Engineer: The target is a co-chaperone DjlA N-terminal domain-containing protein from Synechococcales, possibly just one domain: MFTCIAMSLPMTTLEAFAAIPLAAVCCDQTFGKDEARVIREQLMGRTAFREMEPYAFGLLISGLLKRFREESWQGLIASAAPLLSPEQQEMAFALACQLIHCDRIVAPQEQQFLLVLAQQLQFTTTRAEQILEVCDLLNRDFVTDQPD

The starting minibinder is: GLDEQLEALLAVYQALFAEIKADYRRALAEGEDPAEARAEFRRRKYALRDEYWDDFVEIQEDYNRSQ

Computed backbone of the complex, before any changes:
């Protein structure tokens, strides 16, 4: 795979962290109201994003969407991954996994996204498998065999 | 285009936030209770944030429909 790094300015750590869940929600669909609500809810749960200046979050997302249009999701995560610490990479991977599983249906393109993301991150393959397993368990439906 | 619309949106909200900050500074200078002035500033700041986000999303959706 050949993804040319854009000639744009380097990402900040906040931009790099947000890039990964953004790519996850947009890997097989356009950025609309549903994607906007989900990404905002998840990122604003973190203090660094919640305490941003009033329009800074929108600016951050706008810049990432511009990079996404220029580089696709593959280019976006390739640019972001090396800018994150191992712990930040695990946090971003777990969040991307959660966003992809939140409706309990994982499309083939979303599965491919998670595989490519895991390959580009610097943490171990074993760690990626552990995170995927926990995410799968958390998103399993609870049903019973008992009729009525 | 899209970039121009987003730049225009940002300029409007930057001016609105500058006004909110100026109002806060004025309230403190006029001797209003600092806790009440801070609460009002935060209320307006977070309301502005939500309004900016809604407008931003609308511009993005309009762009998507034009593609």
């Amino acid at each position: 795979m050949f993804t040319c790094i854009a000639m744009s300015l380097p990402m900040t750590t906040l931009e790099a962290f947000a890039a990964i869940p953004l790519a996850a929600v947009c890997c097989d669909q356009t950025f609309g109201k549903d994607e906007a609500r989900v990404i905002r809810e998840q990122l604003m749960g973190r203090t660094a994003f919640r305490e941003m200046e009033p329009y800074a979050f929108g600016l951050l997302i706008s810049g990432l969407l511009k990079r996404f249009r220029e580089e696709s999701w593959q280019g976006l995560i390739a640019s972001a991954a090396p800018l994150l610490s191992p712990e930040q990479q695990e946090m971003a991977f777990a969040l991307a996994c959660q966003l992809i599983h939140c409706d309990r249906i994982v499309a083939p393109q979303e599965q491919q996204f998670l595989l490519v993301l895991a390959q580009q991150l610097q943490f171990t393959t074993t760690r990626a498998e552990q995170i995927l397993e926990v995410c799968d368990l958390l998103n399993r439906d609870f049903v019973t065999d008992q009729p009525d | 285009g899209l970039d121009e619309q987003l730049e225009a949106l940002l300029a409007v909200y930057q001016a609105l936030f500058a006004e909110i900050k100026a109002d806060y500074r004025r309230a403190l200078a006029e001797g209003e209770d600092p806790a009440e002035a801070r609460a009002e500033f935060r209320r307006r700041k977070y309301a502005l944030r939500d309004e900016y986000w809604d407008d931003f999303v609308e511009i993005q959706e309009d762009y998507n429909r034009s593609q």

What is the site like?

Analyst: Two binder helices cover a hydrophobic surface including target F31, P54, Y55, I61 and L65, bordered by charged residues such as K33 and R40. All structures and binding effects here come from computation, not measurement.

Engineer: What about mutating the binder from F to I at position 17 and F to S at position 56?

Analyst: Binder F17, on the first helix, rests against target E53, P54 and Y55; binder F56, on the second, meets target I61 and S62. The design comes out far behind in the prediction. Isoleucine loses target E53 and serine only grazes S62. Lost packing probably outweighs new hydrogen bonds from binder Q60.

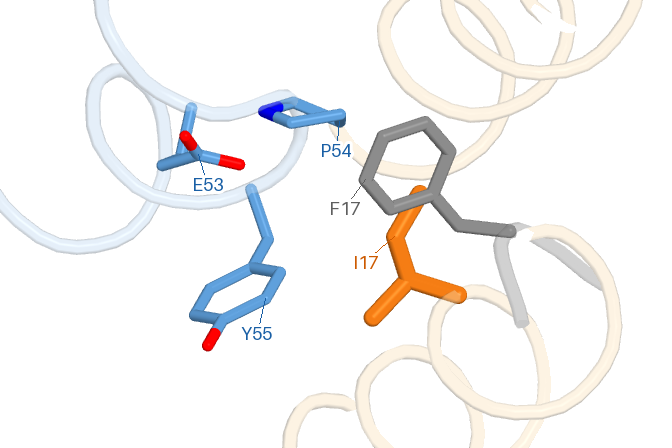
F to I at position 17, with the old side chain gray, the new one orange, and target E53, P54 and Y55 blue. The close-ups each come from a single predicted structure, whose polar contacts are dashed; the discussion ignores those that don't recur across predictions.

Engineer: And F to I at position 17 alone?

Analyst: Replacing just that ring beside target E53, P54 and Y55 is inferior by the score, though less severely. Isoleucine keeps only the latter two contacts. The comparison suggests that both phenylalanines contribute.

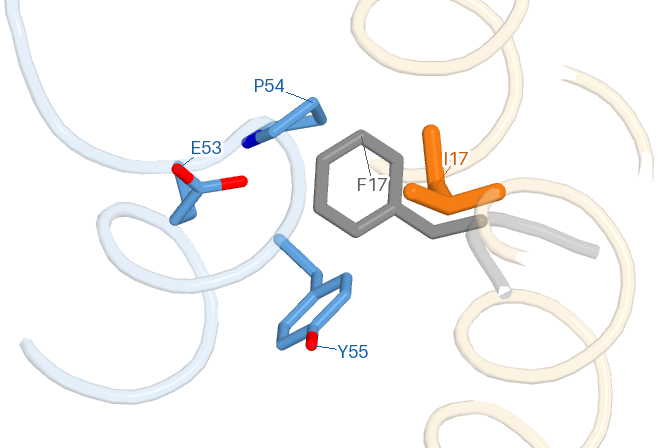
F to I at position 17, beside target E53, P54 and Y55.

Engineer: R to Q at position 49?

Analyst: Binder R49, on the second helix, touches target P54 and sits near the similarly positive R40. The design comes out ahead and becomes the incumbent, the base for further mutations. Glutamine keeps target P54 and hydrogen-bonds to R50, including its backbone, while binder R42, K45 and Y46 engage target E51. Relieving repulsion probably lets this polar network form.

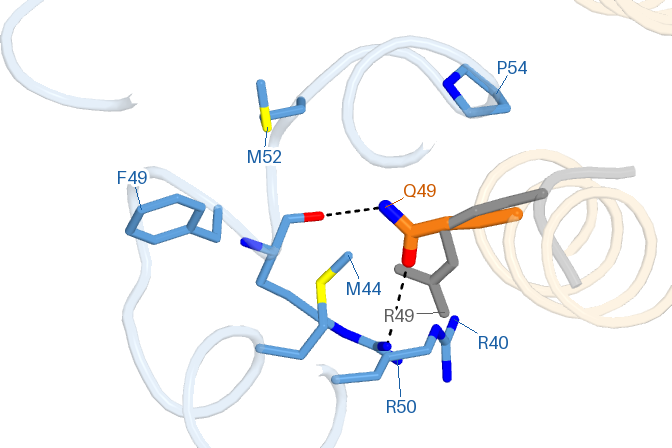
R to Q at position 49, among target R40, R50 and P54.

Engineer: Y to F at position 46, with L to F at position 48?

Analyst: Binder Y46 lies against target R50 and hydrogen-bonds to E51; binder L48 touches target P54. The pair falls far behind the incumbent, with no reliably predicted binding arrangement. The missing hydroxyl or the added bulk could be responsible.

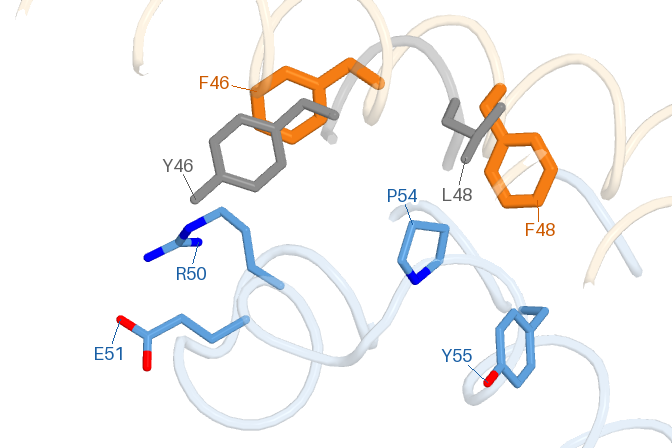
Y to F at position 46 and L to F at position 48, near target R50, E51 and P54.

Engineer: V to Q at position 57, with Q to W at position 60?

Analyst: The valine contacts target K33 and A36, and the glutamine target F31. By the score, this is far inferior. Tryptophan adds target L65, but position 57 loses target K33, and binder E61 loses its backbone hydrogen bond there. That disruption may explain it, though neither mutation is isolated.

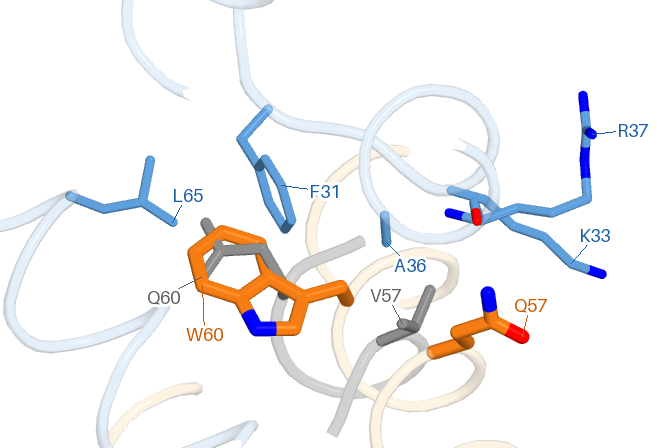
V to Q at position 57 and Q to W at position 60, near target F31, K33, A36 and L65.

Engineer: E to K at position 61?

Analyst: The glutamate nestles against target G32 and K33, hydrogen-bonding to the latter's backbone. The prediction puts this design far behind. Lysine only brushes target K33; it cannot accept that hydrogen bond and probably suffers charge repulsion too.

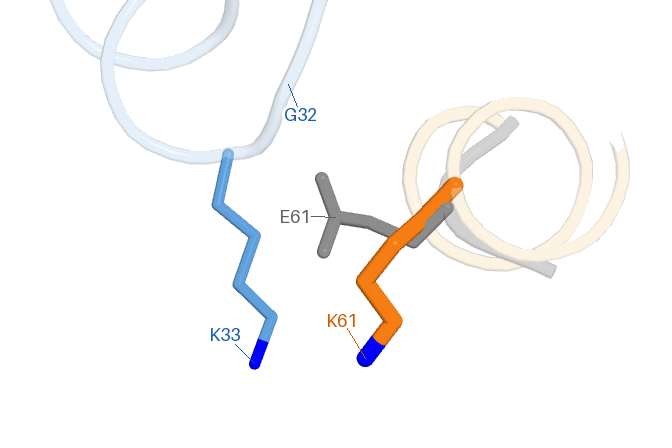
E to K at position 61, beside target G32 and K33.

Engineer: D to E at position 3, with E to A at position 7?

Analyst: Neither first-helix residue holds a lasting target contact in the incumbent. The design comes out about level, so the incumbent stays. The replacements make no stable contact either, which probably explains the tolerance, although binder Q60 slips off target F31.

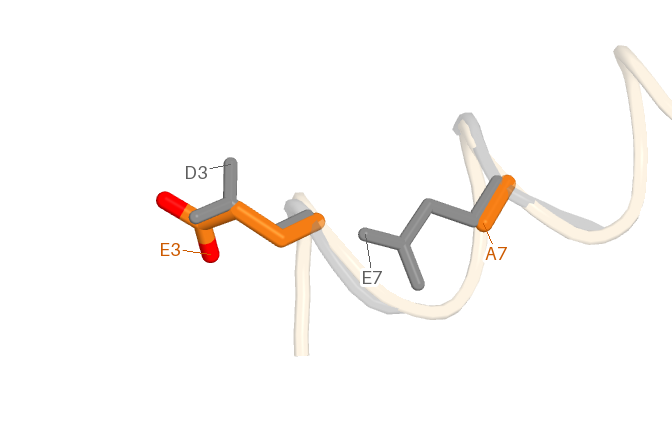
D to E at position 3 and E to A at position 7, with no target residue close enough to draw.

Engineer: Q to L at position 49?

Analyst: This glutamine hydrogen-bonds to target R50 and touches P54. The design is far inferior by the score. Leucine merely skims target R40 and M44, and the network around target E51 disappears. Removing the original positive charge is apparently insufficient without hydrogen bonding.

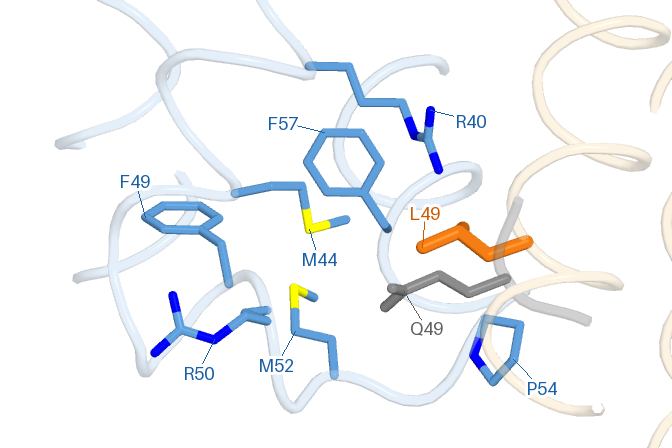
Q to L at position 49, among target R40, M44, R50 and P54.

Engineer: Q to F at position 14, with Q to G at position 60?

Analyst: These glutamines lean on target Y55 and F31, respectively. The design lands far behind, and its placement on the target is uncertain. Phenylalanine might crowd the interface, or glycine might loosen the helix.

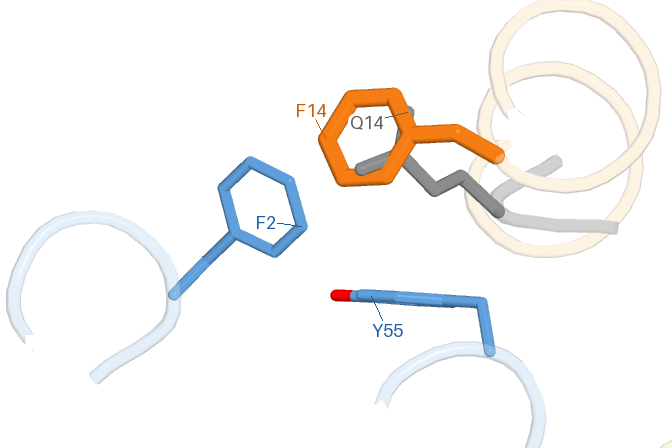
Q to F at position 14, near target F2 and Y55.

Engineer: Q to M at position 14, with K to F at position 45?

Analyst: Binder Q14 meets target Y55, while binder K45 forms a salt bridge with target E51 and touches P54. This comes out behind. Methionine retains target Y55 and phenylalanine covers E53 and P54, but the salt bridge and binder Y46's hydrogen bond vanish. Packing seems a poor substitute for them.

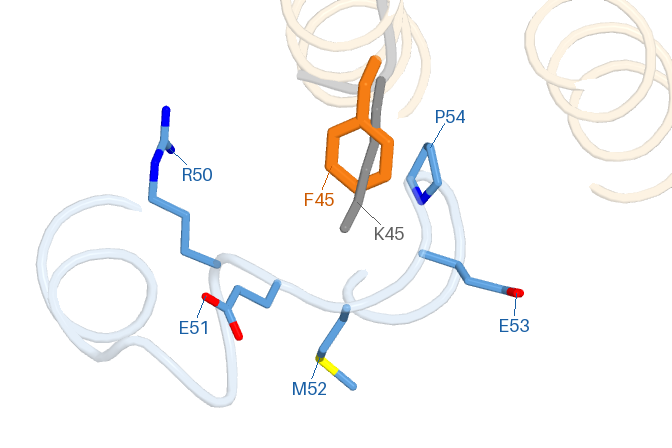
K to F at position 45, beside target E51, E53 and P54.

Engineer: R to E at position 42, with F to I at position 56?

Analyst: The arginine pairs with target E51, and the phenylalanine spans target G58, I61 and S62. The result is inferior by the score. The bonds to target E51 dissolve, and isoleucine reaches only G58. Either loss could outweigh the contacts gained elsewhere.

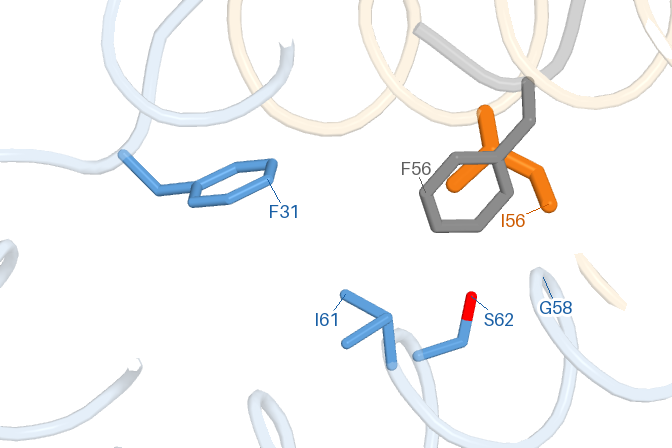
F to I at position 56, near target G58, I61 and S62.

Engineer: K to F at position 45, with E to D at position 61?

Analyst: The lysine bridges to target E51, and the glutamate bonds to target K33's backbone. The incumbent stays ahead in the prediction. Phenylalanine contacts target E53 and P54, but the salt bridges to E51 go. Aspartate still touches target K33, yet seems too short for the backbone bond. Both mutations may contribute.

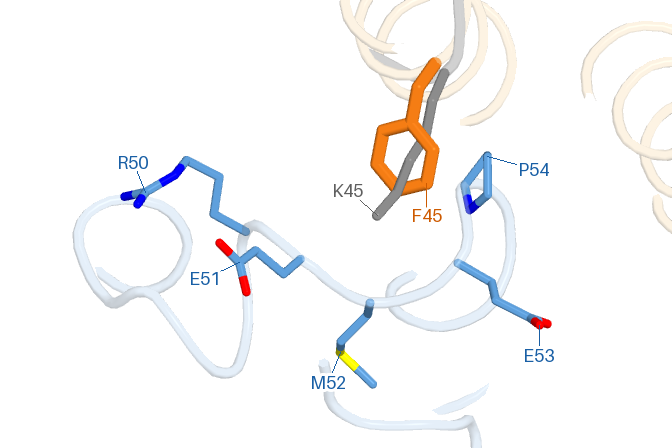
K to F at position 45, alongside target R50 through P54.

Engineer: D to L at position 50, with W to Q at position 53?

Analyst: Binder D50 pairs with target R40, and binder W53 sits among target F31, A36, R40, F57, G58 and I61. The design is far inferior, and no dependable complex emerges. Removing a salt bridge and a broad aromatic surface together plausibly dismantles the interface's center.

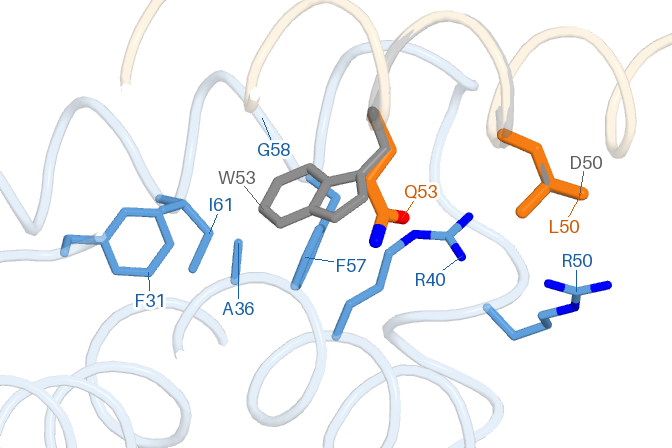
D to L at position 50 and W to Q at position 53, overlaid on the incumbent's pose near target F31, R40, F57 and I61.

Engineer: Y to Q at position 13, with Y to F at position 46?

Analyst: Binder Y13 grazes target Y55; binder Y46 contacts target R50 and E51. The pair comes out behind. Glutamine settles against target Y55 and phenylalanine keeps R50, but cannot hydrogen-bond to E51. That hydroxyl may matter, though position 13 could share the blame.

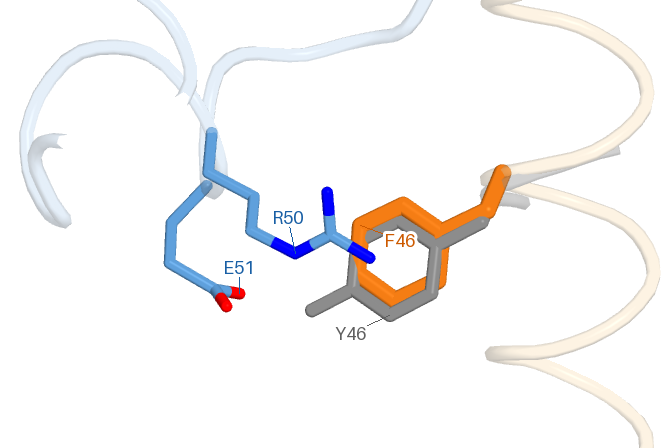
Y to F at position 46, beside target R50 and E51.

Engineer: F to M at position 17?

Analyst: The ring covers target E53, P54 and Y55. Its replacement is far inferior by the score. Methionine holds only target P54, and the E51 network is lost, although binder K21 gains a salt bridge to target E53. As with isoleucine, the flat ring's coverage seems hard to replace.

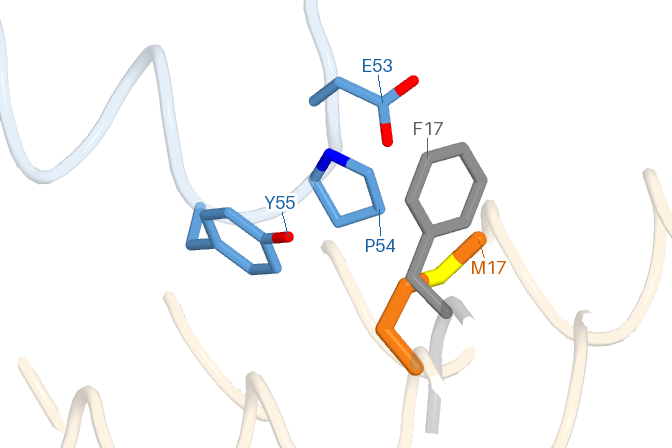
F to M at position 17, near target E53, P54 and Y55.

Engineer: Y to D at position 13?

Analyst: The tyrosine has only glancing contact with target Y55. This design falls far behind in the prediction. Aspartate's contact is similarly faint, so the contacts don't explain the result.

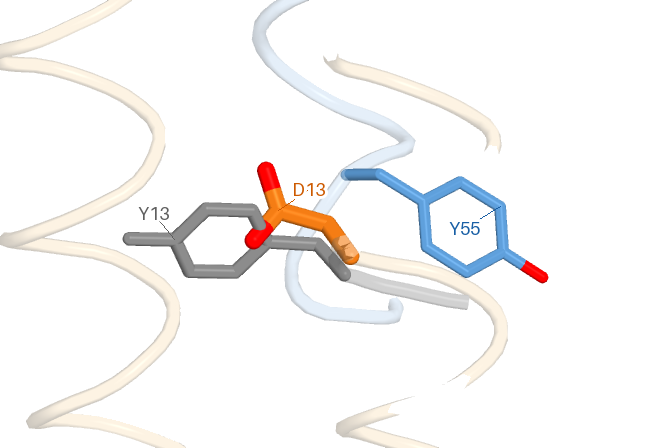
Y to D at position 13, beside target Y55.

Engineer: E to A at position 7, with Q to Y at position 60?

Analyst: Binder E7 has no persistent target partner, and binder Q60 touches target F31. The design is superior by the score and becomes the incumbent. Tyrosine spans target F31 and L65, and binder F56 now reaches target F31 too. Alanine remains unengaged, so tyrosine's packing is the likelier cause, though it is never tested alone.

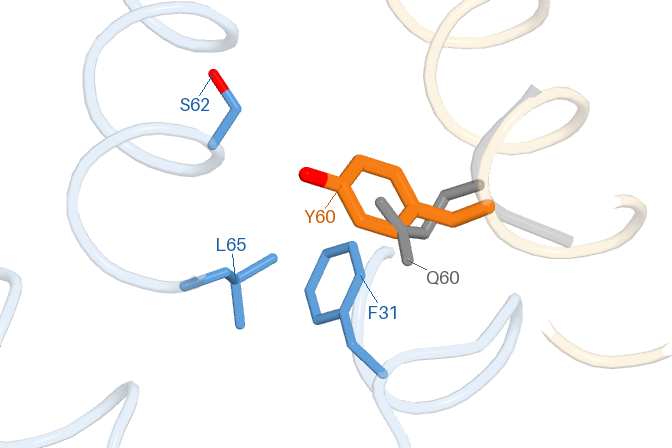
Q to Y at position 60, among target F31, S62 and L65.

Engineer: Which design is best overall?

Analyst: The one carrying A7, Q49 and Y60, far ahead of the start and with a confidently predicted interface: GLDEQLAALLAVYQALFAEIKADYRRALAEGEDPAEARAEFRRRKYALQDEYWDDFVEIYEDYNRSQ

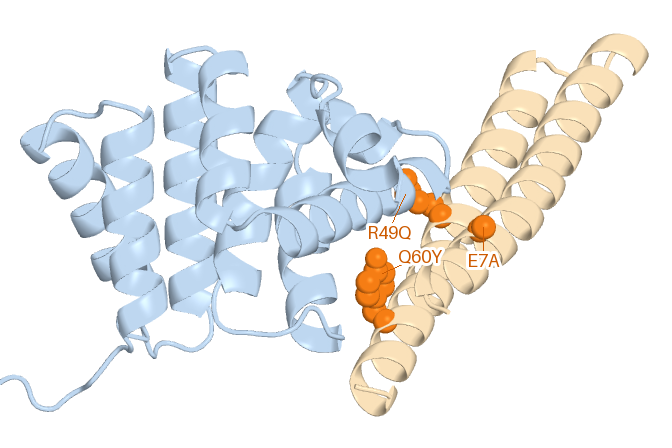
The final complex, with the target pale blue, the binder pale orange and the mutated side chains as orange spheres.

Engineer: What does this target want from a binder?

Analyst: The predictions favor aromatic rings over its hydrophobic surface: binder F17 on target P54 and Y55, and binder W53, F56 and Y60 across target F31, I61 and L65. Around these, they favor matched polar partners: neutral Q49 for target R50's backbone; binder R42, K45 and Y46 for target E51; binder D50 for target R40; and binder E61 for target K33's backbone.

They disfavor non-aromatic replacements at binder position 17, arginine or leucine at 49, lysine at 61 and aspartate at 13. Paired mutations also caution against shrinking binder W53 or F56, or trading the bonds to target E51 for hydrophobic contact.